# Design review: a minibinder against a putative dihydroneopterin aldolase

The target, a putative dihydroneopterin aldolase from Burkholderiaceae: MKPFEPLNAGGQGWRVVVDELIVMTRIGLYEHEHRAPQPVCIDASLRYRSTPHESNNGLIDYEAWCNRVSAYLEAKTHTRLLETLAVEVAALSFDEWPALDAITLTLHKPKIREGTKRLGLELDWRRADYDAWRMQAAAQQAATQ

The starting binder, 63 residues long: NNDVLLHIDRIDGFDVEVWEAESGRFYGVVFDRGERIAHFAPSKKTQEKAVAKSRLYIDWLKQ

This is the structural model for those sequences.
Amino acid sequence: MKPFEPLNAGGQGWRVVVDELIVMTRIGLYEHEHRAPQPVCIDASLRYRSTPHESNNGLIDYEAWCNRVSAYLEAKTHTRLLETLAVEVAALSFDEWPALDAITLTLHKPKIREGTKRLGLELDWRRADYDAWRMQAAAQQAATQ
Amino acid sequence: NNDVLLHIDRIDGFDVEVWEAESGRFYGVVFDRGERIAHFAPSKKTQEKAVAKSRLYIDWLKQ
Repeated sequence: MKPFEPLNAGGQGWRVVVDELIVMTRIGLYEHEHRAPQPVCIDASLRYRSTPHESNNGLIDYEAWCNRVSAYLEAKTHTRLLETLAVEVAALSFDEWPALDAITLTLHKPKIREGTKRLGLELDWRRADYDAWRMQAAAQQAATQ
Repeated sequence: NNDVLLHIDRIDGFDVEVWEAESGRFYGVVFDRGERIAHFAPSKKTQEKAVAKSRLYIDWLKQ
């Protein structure tokens, strides 16, 4: 029998939920996919580090988040892998929303396979995971000098 | 809901409702024969850009 999970303190129990955010972005491995944007469907869970409150840094405004993600993905150059998009969206989310403690992102391309409703990937990062990724990326860039 | 329906466009057999959100941003809602098939986030600064995104989606559906 598992012990009871700890009670939430601060904002541990609060999340912003975004379902079915559709962005038009250039994505894919095949050359014909470079010519025009394709829809990518994003589901997101944005976990607060502390209880939400009305100060600028105490809220995750989900409309602002949706707008920022849409603007970013719709303006960027072609990307080969959904994994890259997921990492980039997570990175901008942690950088621009101090209240964010953890993010879960599910990305999929609609109509990827006949008979399959959803085929894609999910990234599940706490802020510490993002920090570690950032340190590794910085070390790799220094090594290429 | 404080969002305002501005107009409805007919694009390649689809109906596209063009909305202004309370924030002042614009978005489209795409219908296929009365069924809502997409409801975009209010991310666009102009009605024209909201229509353009909806058209891109419709173009993709027709491929």

The site combines a largely nonpolar patch of strands and loops, including Ile22, Met24, Pro37, Pro39 and Pro110, with a more polar helical face bearing Asn67, Ser70 and Glu74. The binder covers the patch with Phe40 from a loop and Leu56, Tyr57 and Trp60 from its helix. Its loop residues 42 to 44 meet the polar face, and its Lys53 reaches both regions.

None of these binders has been made or tested, so all structures and outcomes are computed predictions.

## 1. Phenylalanine in place of Lys53

With phenylalanine in place of Lys53, the binder is predicted to be inferior to the start. The lysine hydrogen-bonds to the backbone of target Ile22, lies against Met24 and forms a salt bridge with Glu74. The variant has no reliable pose, but the likely problem is that a phenyl ring can supply neither polar interaction.

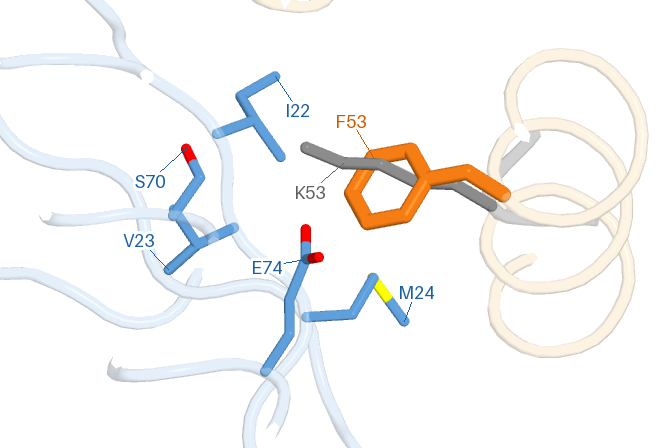
Phenylalanine (orange) in place of Lys53 (gray), with target Ile22, Met24 and Glu74 in blue. Throughout, dashed lines are the polar contacts of just the one model drawn; the text goes by what most predictions agree on, which may be fewer bonds.

## 2. Arginine in place of Ala38

The change is arginine in place of Ala38, and the computed verdict is that it destabilizes binding. The alanine, on the binder's fourth strand, only grazes target Ile22. A long, charged side chain may fit poorly beside that nonpolar residue, though the variant's placement is uncertain.

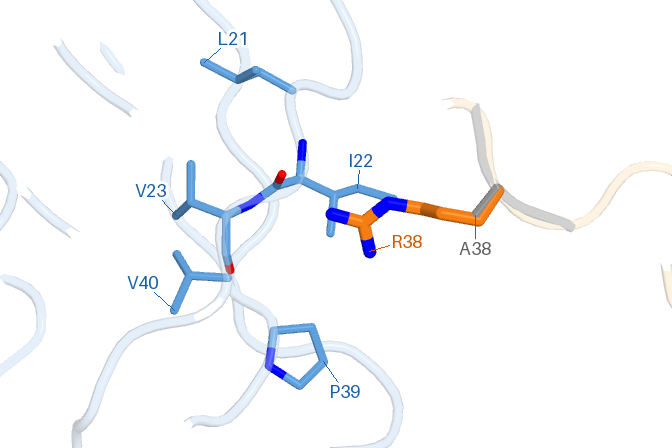
Arginine in place of Ala38, overlaid on the earlier pose near target Leu21, Ile22 and Pro39.

## 3. Valine in place of Phe40, lysine in place of Trp60

As a result of valine in place of Phe40 and lysine in place of Trp60, predicted affinity decreases. Phe40 rests on target Ile22, and Trp60 covers target Gln38, Pro39 and Pro110. No dependable pose emerges. Lost aromatic packing is a plausible cause, but the changes cannot be judged separately.

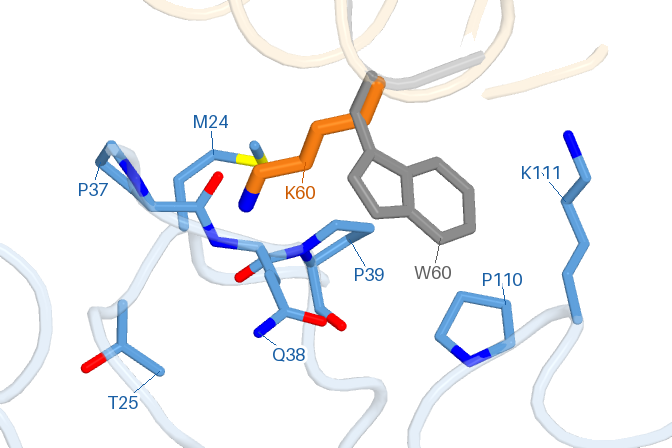
Lysine in place of Trp60, overlaid on the earlier pose near target Gln38, Pro39 and Pro110.

## 4. Threonine in place of Ser43

The variant with threonine in place of Ser43 is modelled as an improved binder and becomes the running best. The serine meets target Asn67 through packing and a backbone hydrogen bond. Threonine instead lies against Ser70, Ala71 and Glu74 and hydrogen-bonds to Glu74, its extra methyl group perhaps helping it fit the helix in this setting.

Elsewhere, binder Phe40 gains packing with target Met24, and binder Pro42 with target Asn67. In exchange, binder Lys53 loses its hydrogen bond to target Ile22, and binder Leu56 leaves Met24.

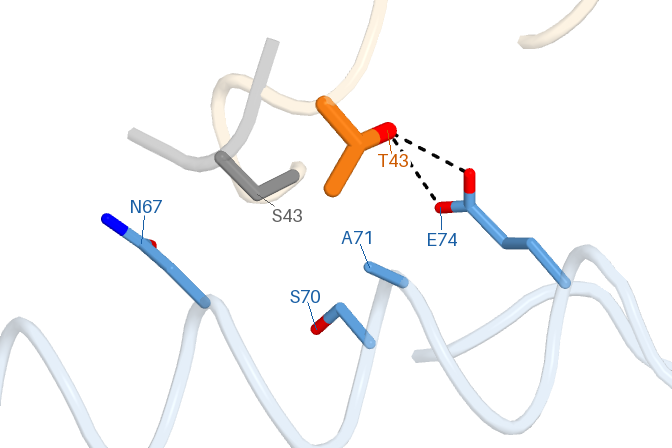
Threonine in place of Ser43, with target Asn67, Ser70, Ala71 and Glu74.

## 5. Isoleucine in place of Pro42, aspartate in place of Leu61

With isoleucine in place of Pro42 and aspartate in place of Leu61, the binder is expected to be far inferior to the running best. Pro42 sits against target Asn67, and Leu61 has a backbone hydrogen bond to target Lys111. The variant cannot be placed with confidence. A loosened loop, a new charge on the helix or both could be responsible.

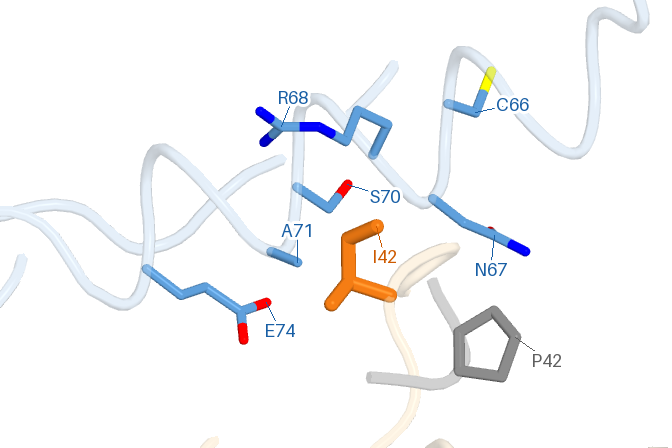
Isoleucine in place of Pro42, overlaid on the earlier pose near target Cys66, Asn67 and Ser70.

## 6. Serine in place of Ala41, lysine in place of Tyr57

For serine in place of Ala41 and lysine in place of Tyr57, the predicted verdict is strongly destabilized binding. Ala41 only brushes the target helix, whereas Tyr57 lies on target Met24 and Pro39. Trading a ring for a charge over that nonpolar surface is probably costly, but the new pose is unresolved and the serine may contribute.

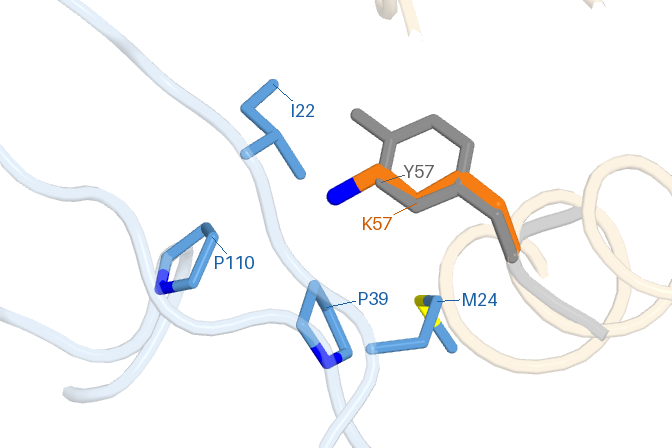
Lysine in place of Tyr57, overlaid on the earlier pose near target Met24 and Pro39.

## 7. Tyrosine in place of Leu56

As a result of tyrosine in place of Leu56, computed affinity falls sharply. The leucine fits against target Pro37, while the variant finds no convincing pose. This helix position may have room for a medium aliphatic side chain but not for a rigid ring.

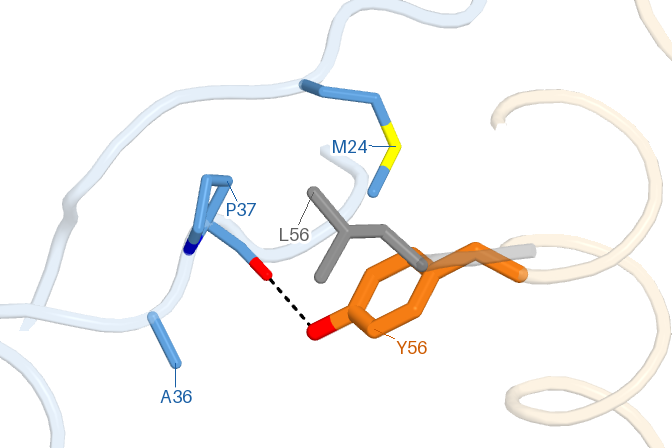
Tyrosine in place of Leu56, with target Met24, Ala36 and Pro37.

## 8. Tryptophan in place of Ile37, arginine in place of Trp60

The variant with tryptophan in place of Ile37 and arginine in place of Trp60 is modelled as a severely compromised binder. Ile37 skims target Ile22 from a strand, and Trp60 spans target Gln38, Pro39, Pro110 and Lys111. The new contacts are uncertain. Arginine may be a poor substitute for an indole against prolines, and bulk at position 37 may also interfere.

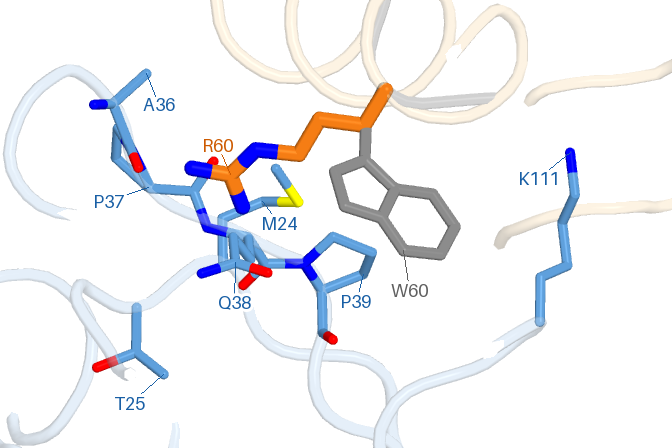
Arginine in place of Trp60, overlaid on the earlier pose near target Gln38, Pro39 and Lys111.

## 9. Tyrosine in place of Leu61

With tyrosine in place of Leu61, the binder is predicted to be superior, and the change is carried forward. Both residues make a backbone hydrogen bond to target Lys111 from the end of the helix, while binder Trp60 loses its packing against target Gln38. These contacts do not explain the gain.

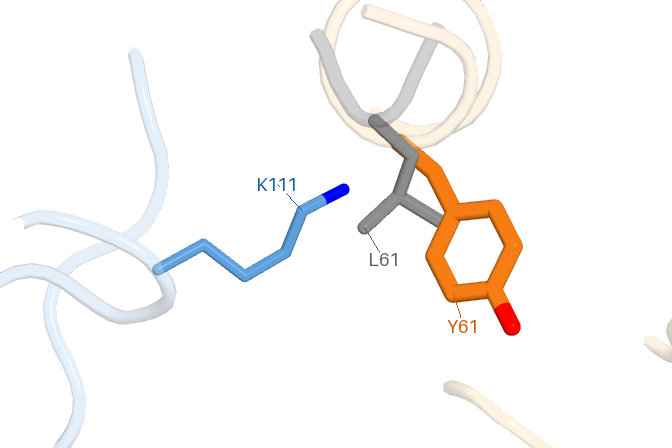
Tyrosine in place of Leu61, with target Lys111.

## 10. Arginine in place of Glu20, serine in place of Thr43

The changes are arginine in place of Glu20 and serine in place of Thr43, and the computed verdict is that they stabilize binding. Both enter the running best. Binder position 20, on the second strand, has no persistent target contact with either residue. Serine gives up threonine's hydrogen bond to target Glu74 and only brushes Asn67 and Ser70.

Binder Phe40 shifts from target Met24 to Ile22, Lys53 regains its hydrogen bond to Ile22, and Leu56 returns to Met24. Binder Pro42 loses its packing with target Asn67, and Tyr61 its hydrogen bond to target Lys111. This comparison cannot credit either change alone.

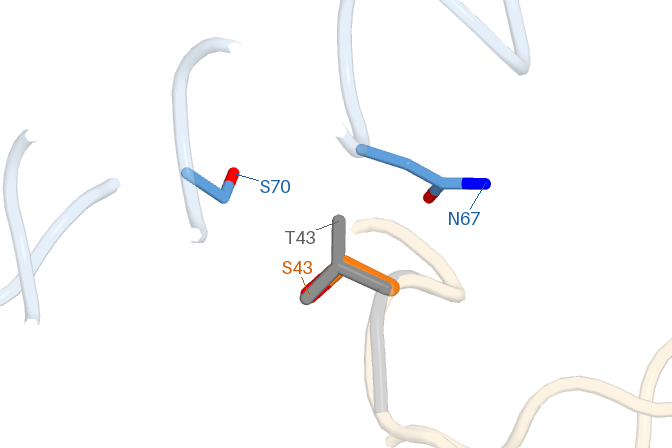
Serine in place of Thr43, with the old binder overlaid on the new pose near target Asn67 and Ser70.

## 11. Methionine in place of Phe40, phenylalanine in place of Tyr57

As a result of methionine in place of Phe40 and phenylalanine in place of Tyr57, predicted affinity drops steeply. Phe40 contacts target Ile22, and Tyr57 contacts target Met24 and Pro39. Both replacements are nonpolar, yet no trustworthy pose results, suggesting that the ring at 40, the hydroxyl at 57 or both matter.

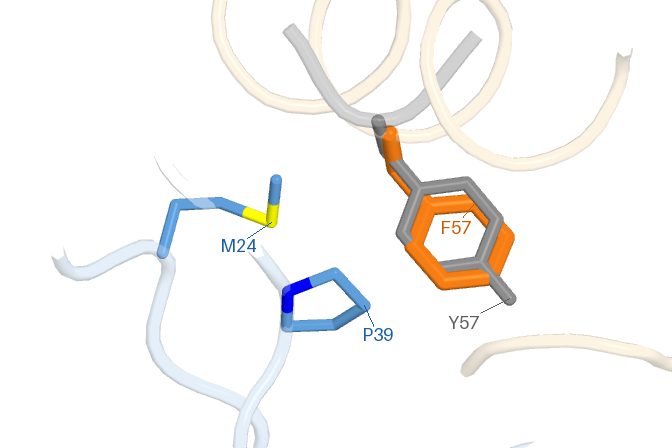
Phenylalanine in place of Tyr57, with target Met24 and Pro39.

## 12. Tyrosine in place of Ser43, alanine in place of Lys53

The variant with tyrosine in place of Ser43 and alanine in place of Lys53 is modelled as a much weaker binder. Tyrosine, like serine, makes only glancing contact with target Asn67 and Ser70. Alanine scarcely reaches target Met24 and loses both the Ile22 hydrogen bond and the Glu74 salt bridge. Together with design 1, this points to the missing lysine, though the tyrosine may add a cost.

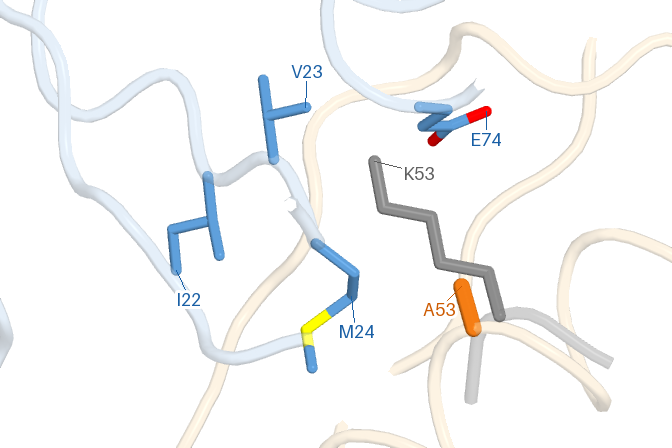
Alanine in place of Lys53, with target Ile22, Met24 and Glu74.

## 13. Valine in place of Phe40, asparagine in place of Pro42

With valine in place of Phe40 and asparagine in place of Pro42, the binder is expected to be far inferior. Phe40 leans on target Ile22, and Pro42 lightly meets target Asn67. The variant's pose is unsettled. Valine may be too short to stand in for the ring, and the loop may need proline's stiffness.

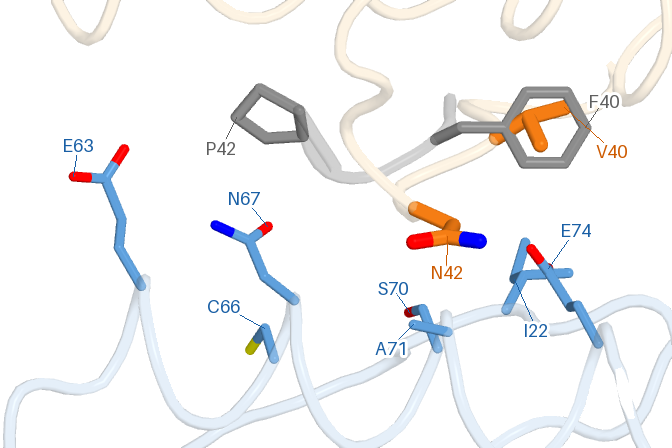
Valine in place of Phe40 and asparagine in place of Pro42, overlaid on the earlier pose near target Ile22 and Asn67.

## 14. Threonine in place of Ser43

For threonine in place of Ser43, now alongside Arg20 and Tyr61, the predicted verdict is destabilized binding, so serine stays. Threonine again lies against target Ser70, Ala71 and Glu74 and hydrogen-bonds to Glu74. The other contact shifts of design 10 also reverse, costing binder Phe40 its packing with target Ile22, Lys53 its hydrogen bond there, and Leu56 its packing with target Met24. A similar trade is favorable in design 4, so its value seems to depend on the surrounding sequence.

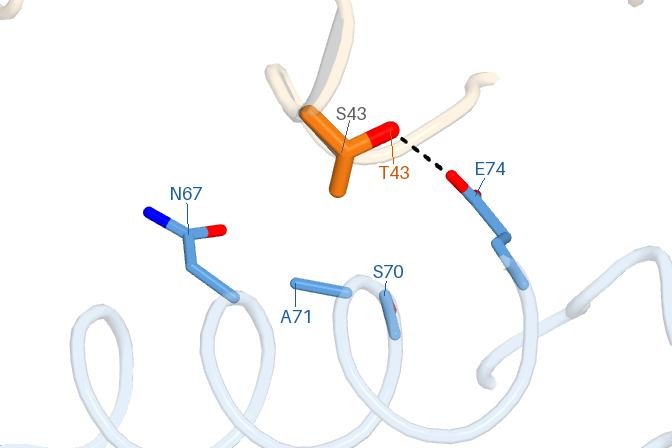
Threonine in place of Ser43, with the old binder overlaid on the new pose near target Ser70, Ala71 and Glu74.

## 15. Tyrosine in place of Ser23, tryptophan in place of Leu56

As a result of tyrosine in place of Ser23 and tryptophan in place of Leu56, computed affinity decreases greatly. Binder Ser23 just reaches target Glu63 from a loop, while Leu56 nestles against target Met24 and Pro37. The variant has no reliable placement. Crowding at position 56 would agree with design 7, although the change at 23 cannot be cleared.

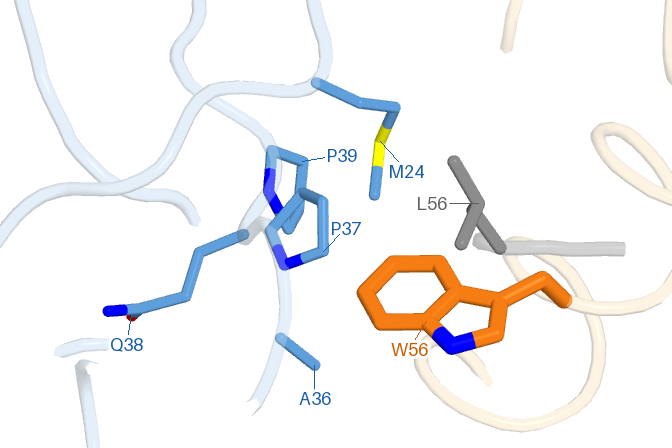
Tryptophan in place of Leu56, with target Met24, Pro37 and Pro39.

## 16. Valine in place of Ala38, threonine in place of Ser43

The variant with valine in place of Ala38 and threonine in place of Ser43 is modelled as a greatly improved binder, and both changes are kept. Alanine has no lasting target contact here, whereas valine grazes target Ile22. Threonine turns serine's light contact into packing against target Cys66, Asn67 and Ser70, with a hydrogen bond to Ser70.

Design 14 differs only in lacking the valine, so valine makes the difference when threonine is present. It may let the loop settle on the target helix while binder Phe40, Lys53 and Leu56 keep their contacts.

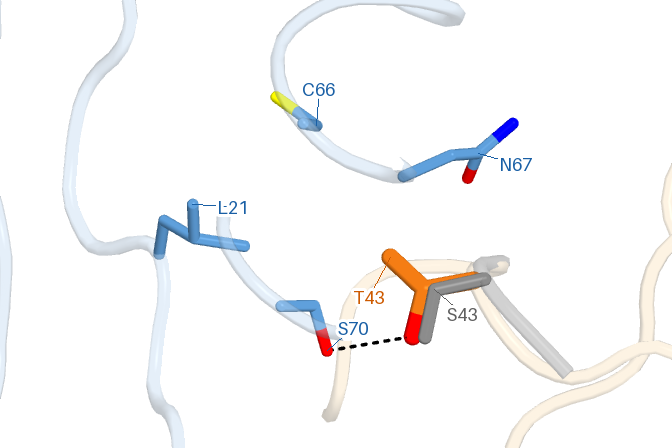
Threonine in place of Ser43, with target Cys66, Asn67 and Ser70.

## What the target wants

Design 16 is the overall best, predicted to bind far better than the start. It carries arginine in place of Glu20, valine in place of Ala38, threonine in place of Ser43 and tyrosine in place of Leu61.

Its sequence: NNDVLLHIDRIDGFDVEVWRAESGRFYGVVFDRGERIVHFAPTKKTQEKAVAKSRLYIDWYKQ

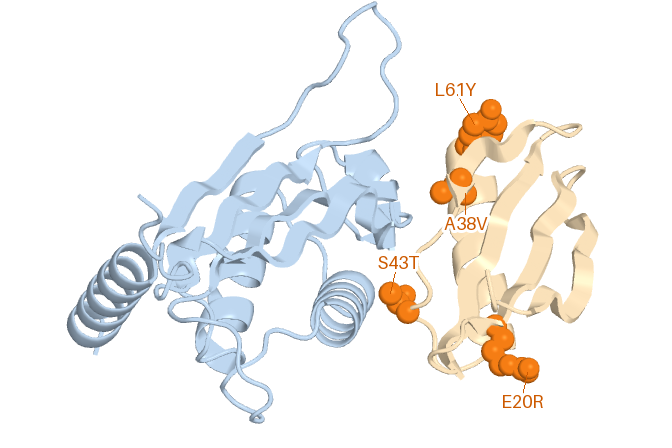
The final complex, with the target pale blue, the binder pale orange and side chains that differ from the start as orange spheres.

On the nonpolar patch, the predictions favor closely fitted side chains: Phe40 on target Ile22, Leu56 on target Met24 and Pro37, Tyr57 on target Met24 and Pro39, and Trp60 across target Gln38, Pro39, Pro110 and Lys111. The evidence for these aromatic residues comes only from paired changes.

Toward the polar face, they favor lysine at binder position 53, linking the backbone of target Ile22 to Glu74. Binder Lys44 also pairs with Glu74, and binder Arg25 rests on target Asn67, though neither is varied. Position 43 suits a small hydroxyl side chain, best of all threonine accompanied by valine at 38. Tyr61 is favored for reasons the contacts leave open, and Arg20 has no direct role in the interface.

The predictions argue against removing Lys53, placing a large ring at 56 or putting arginine at 38. Less directly, they also disfavor replacing Pro42, giving up the ring at 40, and introducing charge at 57 or 60, where the binder covers the target's nonpolar surface.